# Nanobody design review: Protein S100-B

The target is vertebrate Protein S100-B: MSELEKAMVALIDVFHQYSGREGDKHKLKKSELKELINNELSHFLEEIKEQEVVDKVMETLDEDGDGECDFQEFMAFVAMVTTACHEFFEHE

The starting nanobody, numbered sequentially along its chain: QVQLQESGGGLVQPGGSLRLSCAASGSDGPILAMGWYRQVPGKERELVATILMGGDTRFADSARGRFTISRGNAKNTVYLQMNNLKPEDTAVYYCWSYSLEKPNLGTWGQGTQVTVSS

Modelled complex:
Amino acid sequence: MSELEKAMVALIDVFHQYSGREGDKHKLKKSELKELINNELSHFLEEIKEQEVVDKVMETLDEDGDGECDFQEFMAFVAMVTTACHEFFEHE
Amino acid sequence: QVQLQESGGGLVQPGGSLRLSCAASGSDGPILAMGWYRQVPGKERELVATILMGGDTRFADSARGRFTISRGNAKNTVYLQMNNLKPEDTAVYYCWSYSLEKPNLGTWGQGTQVTVSS
């Protein structure tokens, strides 16, 4: 597998690891999203300690208004974070 | 809309130090990255330093070893500590931020003047 393909598999695996814990195993609840961010993105994002922050993140991601984050919404989130990191790396 | 408040600029002698601060407010979502650019009249803005809000930092070669970027205790506040300043550091310094919101665009501050001369 290419490096890009490995990265894509890792994204799928991480999403599944957190979405598979409770309820609908194909979607992330607020609590699962919070844990994913705090455990897997700790170098990129400030640790989420307050419920208000979790609510804001979910509100930004939840296009269909169901209060949970599906895989497509998770990928949009990853794109936003990666775009911020891209600015970080763009200046040699 | 995100608003950036810069402060700390001024006139300093070569070899001196200044500390710039930038506070972001009005963001719908969390701030993902903040940083500092500078611009000399007639030239393009150039990166000085960036920080991801998780803590990772990057520096332009011209700033490495002399400048430090850090997060403040206040939410969405960053500092640029500039030590051993040289005349070529004279520029307008702009804070920059990138937030998790739609549309997902970067935001620039109004700029603060730093002048290094004897």

All structures here are predictions, and every binding outcome is computed from their interfaces rather than measured.

## The CDR2 and CDR3 loops

The first trial changes binder methionine 53 to histidine, and predicted affinity decreases. In CDR2, Met53 only grazes target Phe44, Leu45 and Glu46, yet the variant has no reliable placement. A rigid ring may fit this edge less easily than a flexible chain.

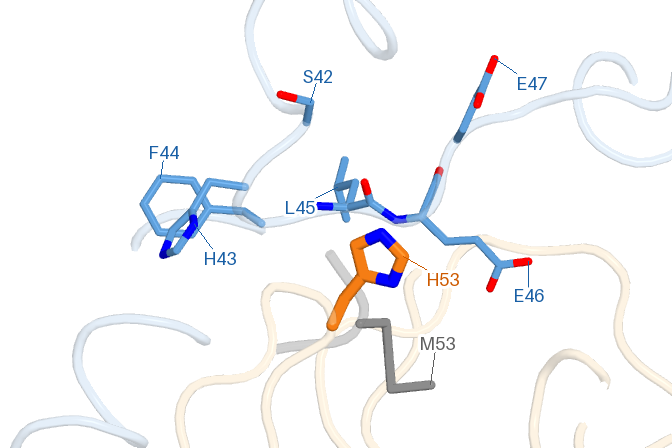
Methionine 53 to histidine near target Phe44, Leu45 and Glu46, with the old side chain gray, the new one orange and target residues blue. Throughout, dashed lines are the polar contacts of just the one model drawn; the text counts only contacts that most of the models share.

Replacing lysine 102 with proline in CDR3 lowers predicted affinity. The lysine lies against target Thr60 and Met80, hydrogen-bonds to the Thr60 backbone and forms a salt bridge with Glu63. Proline cannot supply those polar bonds and may constrain the loop; the modelled binding mode becomes uncertain.

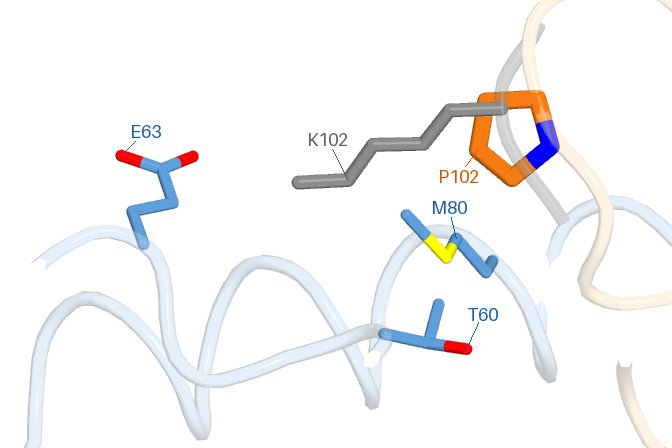
Lysine 102 to proline, with target Thr60, Glu63 and Met80.

With CDR3 leucine 100 changed to aspartate, predicted affinity falls. Leu100 sits against target Val57, Thr60, Phe77 and Met80, while the variant cannot be placed with confidence. Burying a charge in this largely hydrophobic patch is probably costly.

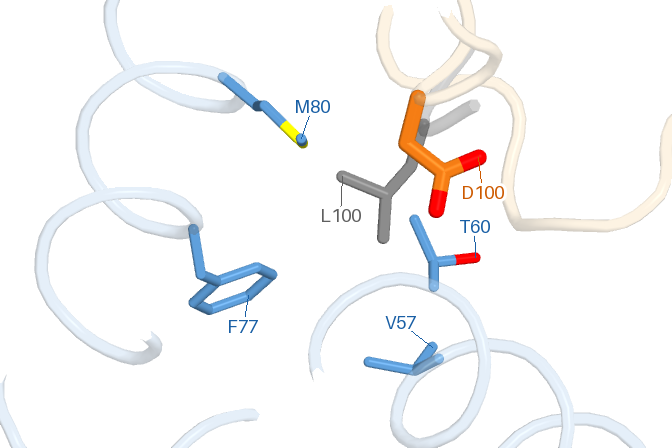
Leucine 100 to aspartate, laid onto the earlier design's pose, with target Val57, Thr60, Phe77 and Met80.

The next trial combines aspartate 28 to glutamate, threonine 50 to serine and glycine 54 to tyrosine. Predicted affinity decreases. In the incumbent, CDR1's Asp28 makes a backbone hydrogen bond with target Lys56, Thr50 skims Phe88, and Gly54 pairs backbone to backbone with Phe44. Tyrosine might crowd that pairing, but no dependable pose emerges and the replacements cannot be separated.

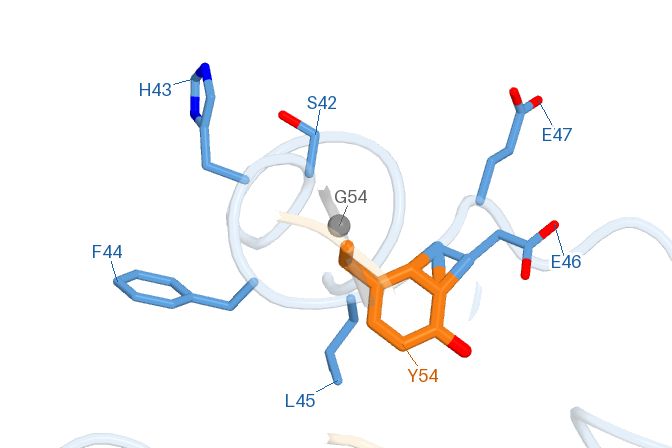
Glycine 54 to tyrosine beside the target stretch from Ser42 to Glu47.

Glutamate 101 to leucine, in CDR3, also reduces predicted affinity and leaves the docking uncertain. Glu101 has only a glancing contact with target Thr60, so the contacts do not explain the loss.

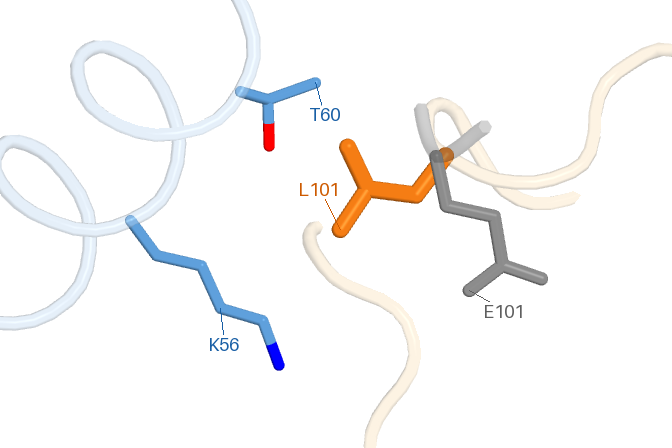
Glutamate 101 to leucine, with target Lys56 and Thr60.

Predicted affinity drops when CDR2 arginine 58 becomes leucine. Arg58 rests on target Phe88 and Phe89, and the variant finds no convincing orientation. Leucine is hydrophobic enough for aromatic neighbours, but may lack the reach or polar tip needed here.

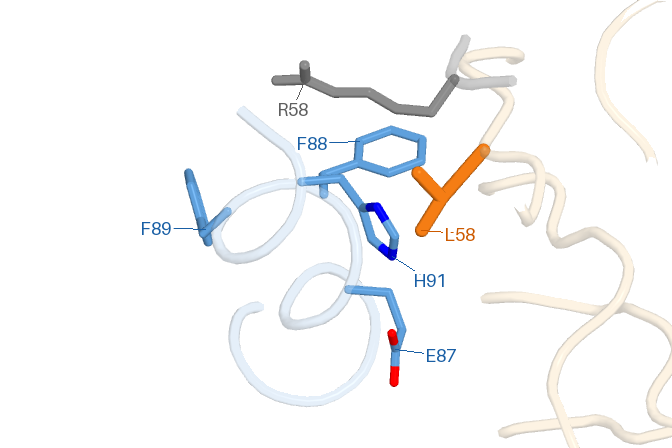
Arginine 58 to leucine, with target Glu87, Phe88, Phe89 and His91.

Changing methionine 53 to tyrosine decreases predicted affinity, again without a trustworthy pose. Like the histidine result, this suggests that a ring is awkward beside target Phe44 to Glu46, although methionine's light contacts do not establish why. The starting design remains the incumbent.

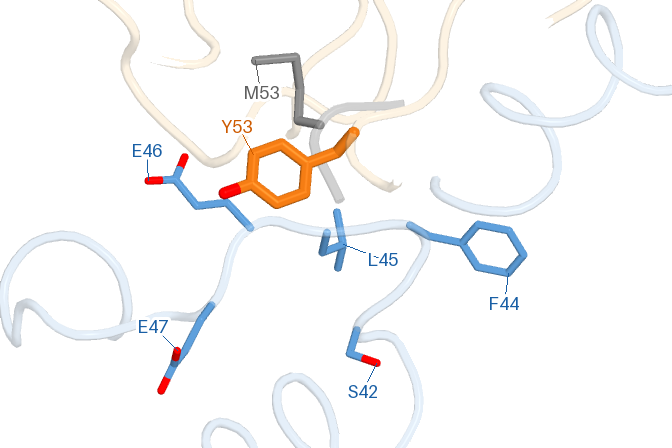
Methionine 53 to tyrosine, with target Ser42 and Phe44 to Glu47.

## Around target Val57 and Ala84

Proline 30 to phenylalanine, threonine 50 to methionine and glutamate 101 to serine together increase predicted affinity. In CDR1, Pro30 meets only target Val57, whereas Phe30 also reaches Leu45, Glu46, Ile48 and Val53. Met50 settles against target Glu87 and Phe88, and Ser101 stays peripheral. Binder Leu100 gains target Leu61 while binder Trp96 loses Glu87. Fuller hydrophobic packing is a plausible cause, though no single replacement can take the credit. All three are carried forward.

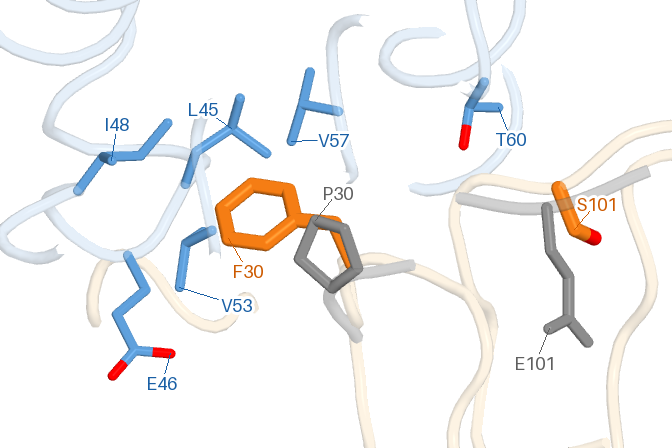
Proline 30 to phenylalanine and glutamate 101 to serine, with target Leu45, Glu46, Ile48, Val53, Val57 and Thr60.

In CDR3, tyrosine 98 to arginine raises predicted affinity and is kept. Tyrosine lies against target Thr83 and Ala84; arginine retains the Ala84 contact, hydrogen-bonds to the Thr83 backbone and forms a salt bridge with Glu87. Binder Arg58 also gains a bond to the Glu87 backbone. Matching this acidic site appears to outweigh the loss of binder Lys102's polar bonds.

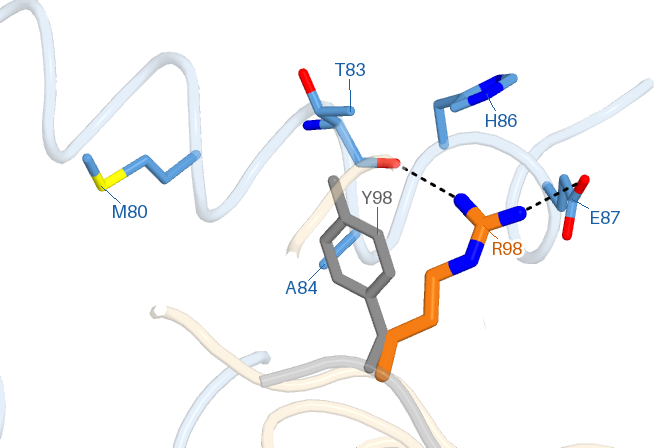
Tyrosine 98 to arginine, with target Met80, Thr83, Ala84, His86 and Glu87.

A trial of phenylalanine 30 to tyrosine, leucine 32 to serine and arginine 58 to glycine cuts predicted affinity sharply. In the incumbent, Phe30 fills a hydrophobic patch, Leu32 touches target Leu45, Val81 and Ala84, and Arg58 bonds to the target backbone at Glu87, Phe88 and Glu90. The variant has no credible pose. Added polarity in CDR1 and the missing arginine could each contribute.

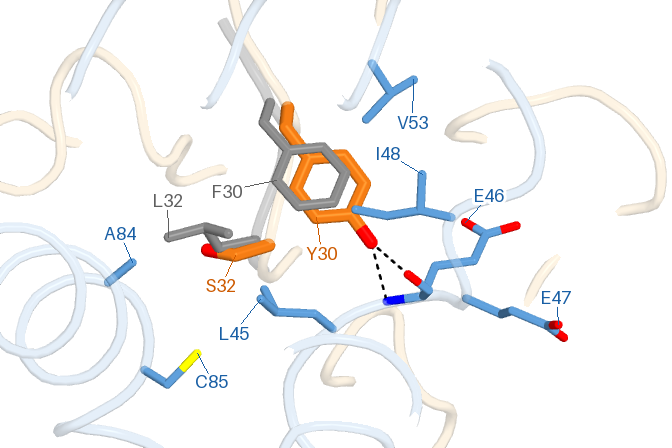
Phenylalanine 30 to tyrosine and leucine 32 to serine, with target Leu45 to Ile48, Val53, Ala84 and Cys85.

## The target's Phe44 loop and Glu87 region

Glycine 54 to serine weakens predicted affinity. The backbone pairing with target Phe44 gives way to a bond with the His43 backbone and packing against His43 and Leu45. Binder Leu52 also loses Phe44, and binder Asp56 stops packing against His43. Even a small side chain seems to shift this close fit.

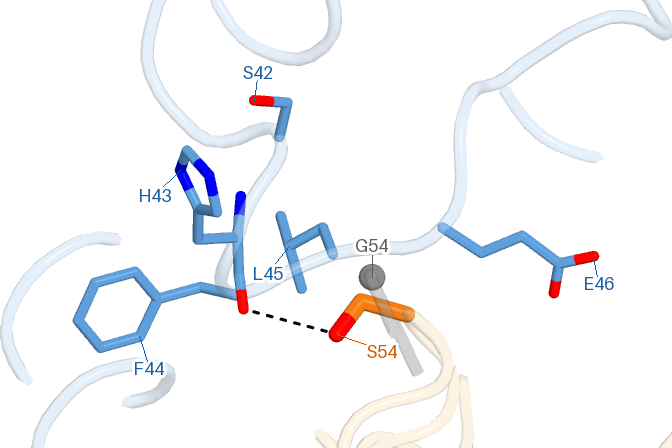
Glycine 54 to serine, with target Ser42 to Glu46.

For phenylalanine 30 to methionine, threonine 57 to isoleucine and arginine 58 to tyrosine combined, predicted affinity decreases. Met30 keeps target Leu45 and Ile48 but misses Val53 and Val57. Tyr58 still lies on target Phe88 without arginine's backbone bonds, and position 57 remains marginal. Either the thinner packing or the missing bonds could be responsible.

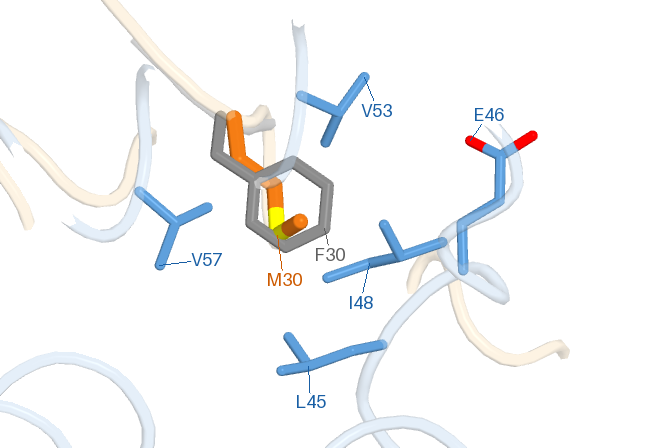
Phenylalanine 30 to methionine, with target Leu45, Glu46, Ile48, Val53 and Val57.

Changing CDR3 glycine 106 to histidine brings a large increase in predicted affinity. Glycine has no persistent target contact, whereas histidine hydrogen-bonds to target Glu87, as the binder's framework Tyr37 now does too. Better pairing of that carboxylate probably helps, and this variant becomes the incumbent.

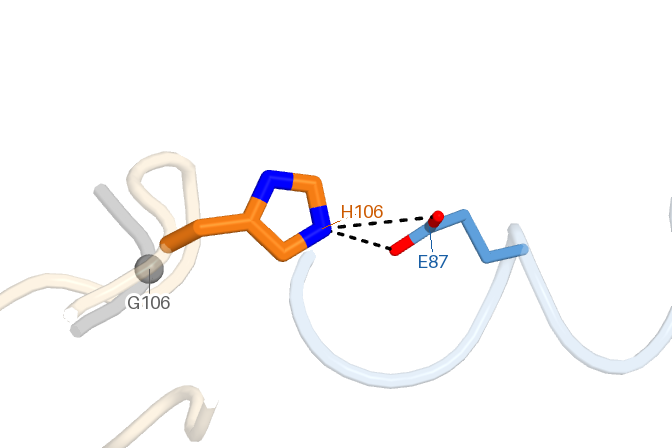
Glycine 106 to histidine, with target Glu87.

When CDR2 leucine 52 becomes asparagine, predicted affinity falls steeply. Leucine nestles among target Phe44, Cys85, Phe88 and Phe89, while asparagine retains only Phe88. Binder Tyr37 and Asp56 lose hydrogen bonds, and a new salt bridge from binder Arg58 to target Glu90 does not compensate. A polar amide appears poorly suited to this aromatic cluster.

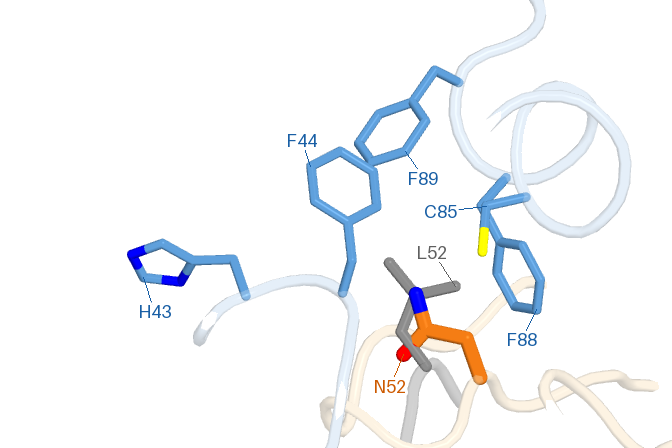
Leucine 52 to asparagine, with target His43, Phe44, Cys85, Phe88 and Phe89.

Arginine 98 to phenylalanine produces a large decrease in predicted affinity. The ring packs against target Thr83 and Ala84, much as tyrosine does, but forfeits the backbone bond and the Glu87 salt bridge. Binder Leu52 also slips off target Cys85 and Phe89. Packing alone seems insufficient at position 98.

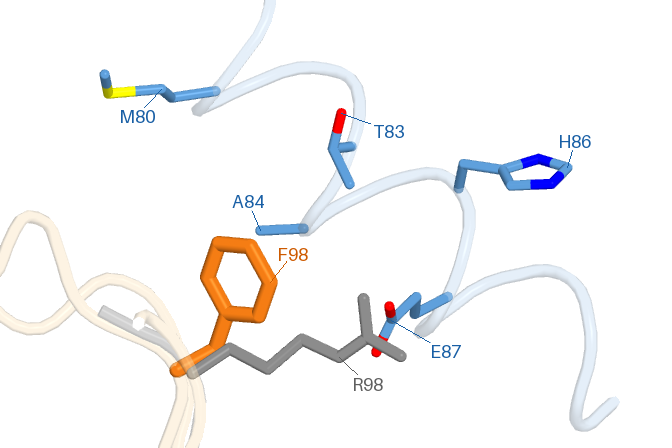
Arginine 98 to phenylalanine, with target Met80, Thr83, Ala84, His86 and Glu87.

## Target Lys56 and the Ala84 to Phe88 surface

Predicted affinity increases with serine 27 to aspartate, alanine 33 to isoleucine and histidine 106 to asparagine, and all three are retained. In CDR1, position 27 goes from no steady contact to a salt bridge with target Lys56, joined by binder Asp28. Where Ala33 brushes target Ala84, Ile33 packs against Cys85 and Phe88. Asn106 makes no lasting contact, and binder Tyr37 releases Glu87. The CDR1 gains may outweigh those losses, but no replacement is tested alone.

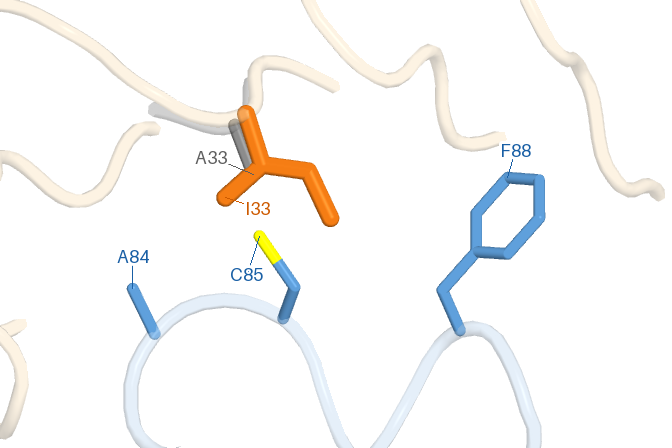
Alanine 33 to isoleucine, with target Ala84, Cys85 and Phe88.

Leucine 52 to phenylalanine, glycine 54 to arginine and arginine 58 to tyrosine, made together, greatly reduce predicted affinity, and the complex is no longer reliably modelled. These CDR2 positions supply the packing in the target's aromatic cluster, the Phe44 pairing and the backbone bonds around Phe88. Crowding or lost hydrogen bonds could explain the result.

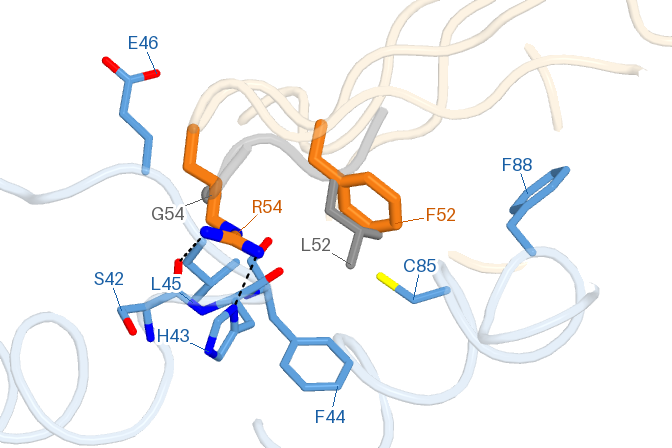
Glycine 54 to arginine and leucine 52 to phenylalanine, with target Ser42 to Glu46, Cys85 and Phe88.

Tried on the current incumbent, arginine 98 to phenylalanine again lowers predicted affinity sharply. Packing against target Thr83 and Ala84 once more displaces arginine's polar bonds, and binder Ile33 moves from target Cys85 and Phe88 to Ala84. The repeated result supports a role for the Glu87 salt bridge and Thr83 backbone bond.

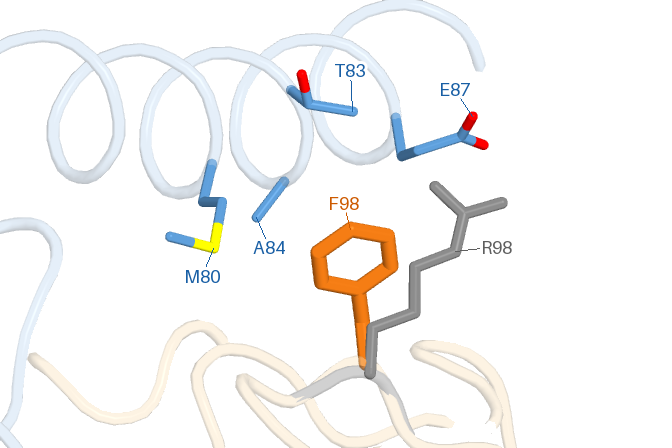
Arginine 98 to phenylalanine, with target Met80, Thr83, Ala84 and Glu87.

## The whole interface

The best design carries Asp27, Phe30, Ile33, Met50, Arg98, Ser101 and Asn106. Its interface is confidently modelled, and its predicted affinity is far above that of the start.

Its sequence is: QVQLQESGGGLVQPGGSLRLSCAASGDDGFILIMGWYRQVPGKERELVAMILMGGDTRFADSARGRFTISRGNAKNTVYLQMNNLKPEDTAVYYCWSRSLSKPNLNTWGQGTQVTVSS

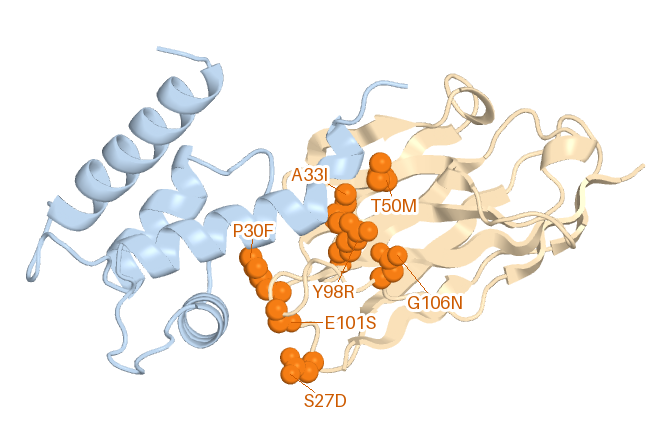
The final complex, target pale blue and binder pale orange, with side chains that differ from the start as orange spheres.

The predictions favor a hydrophobic centre. Binder Phe30 and Leu32 cover target Leu45, Val53, Val57, Val81 and Ala84. Binder Leu52, supported by Ile33 and Met50, engages the target's Phe44, Cys85, Phe88 and Phe89 cluster, and binder Leu100 covers target Thr60, Phe77 and Met80. Evidence is most direct for the leucines at 52 and 100, since 30, 32, 33 and 50 change only in groups.

Around that centre, they favor matched polar partners: binder Arg98 for target Glu87, Arg58 for the backbone near Phe88, Asp27 and Asp28 for Lys56, and framework Arg71 for Glu46. Histidine at binder position 106 helps as a single replacement, although the best design does without it. Binder Gly54 preserves the backbone pairing with target Phe44.

In the binder, the predictions argue against polar or charged side chains at 52 and 100, aromatic rings at 53 and 98, leucine at 58 or 101, proline at 102, and even a small side chain at 54.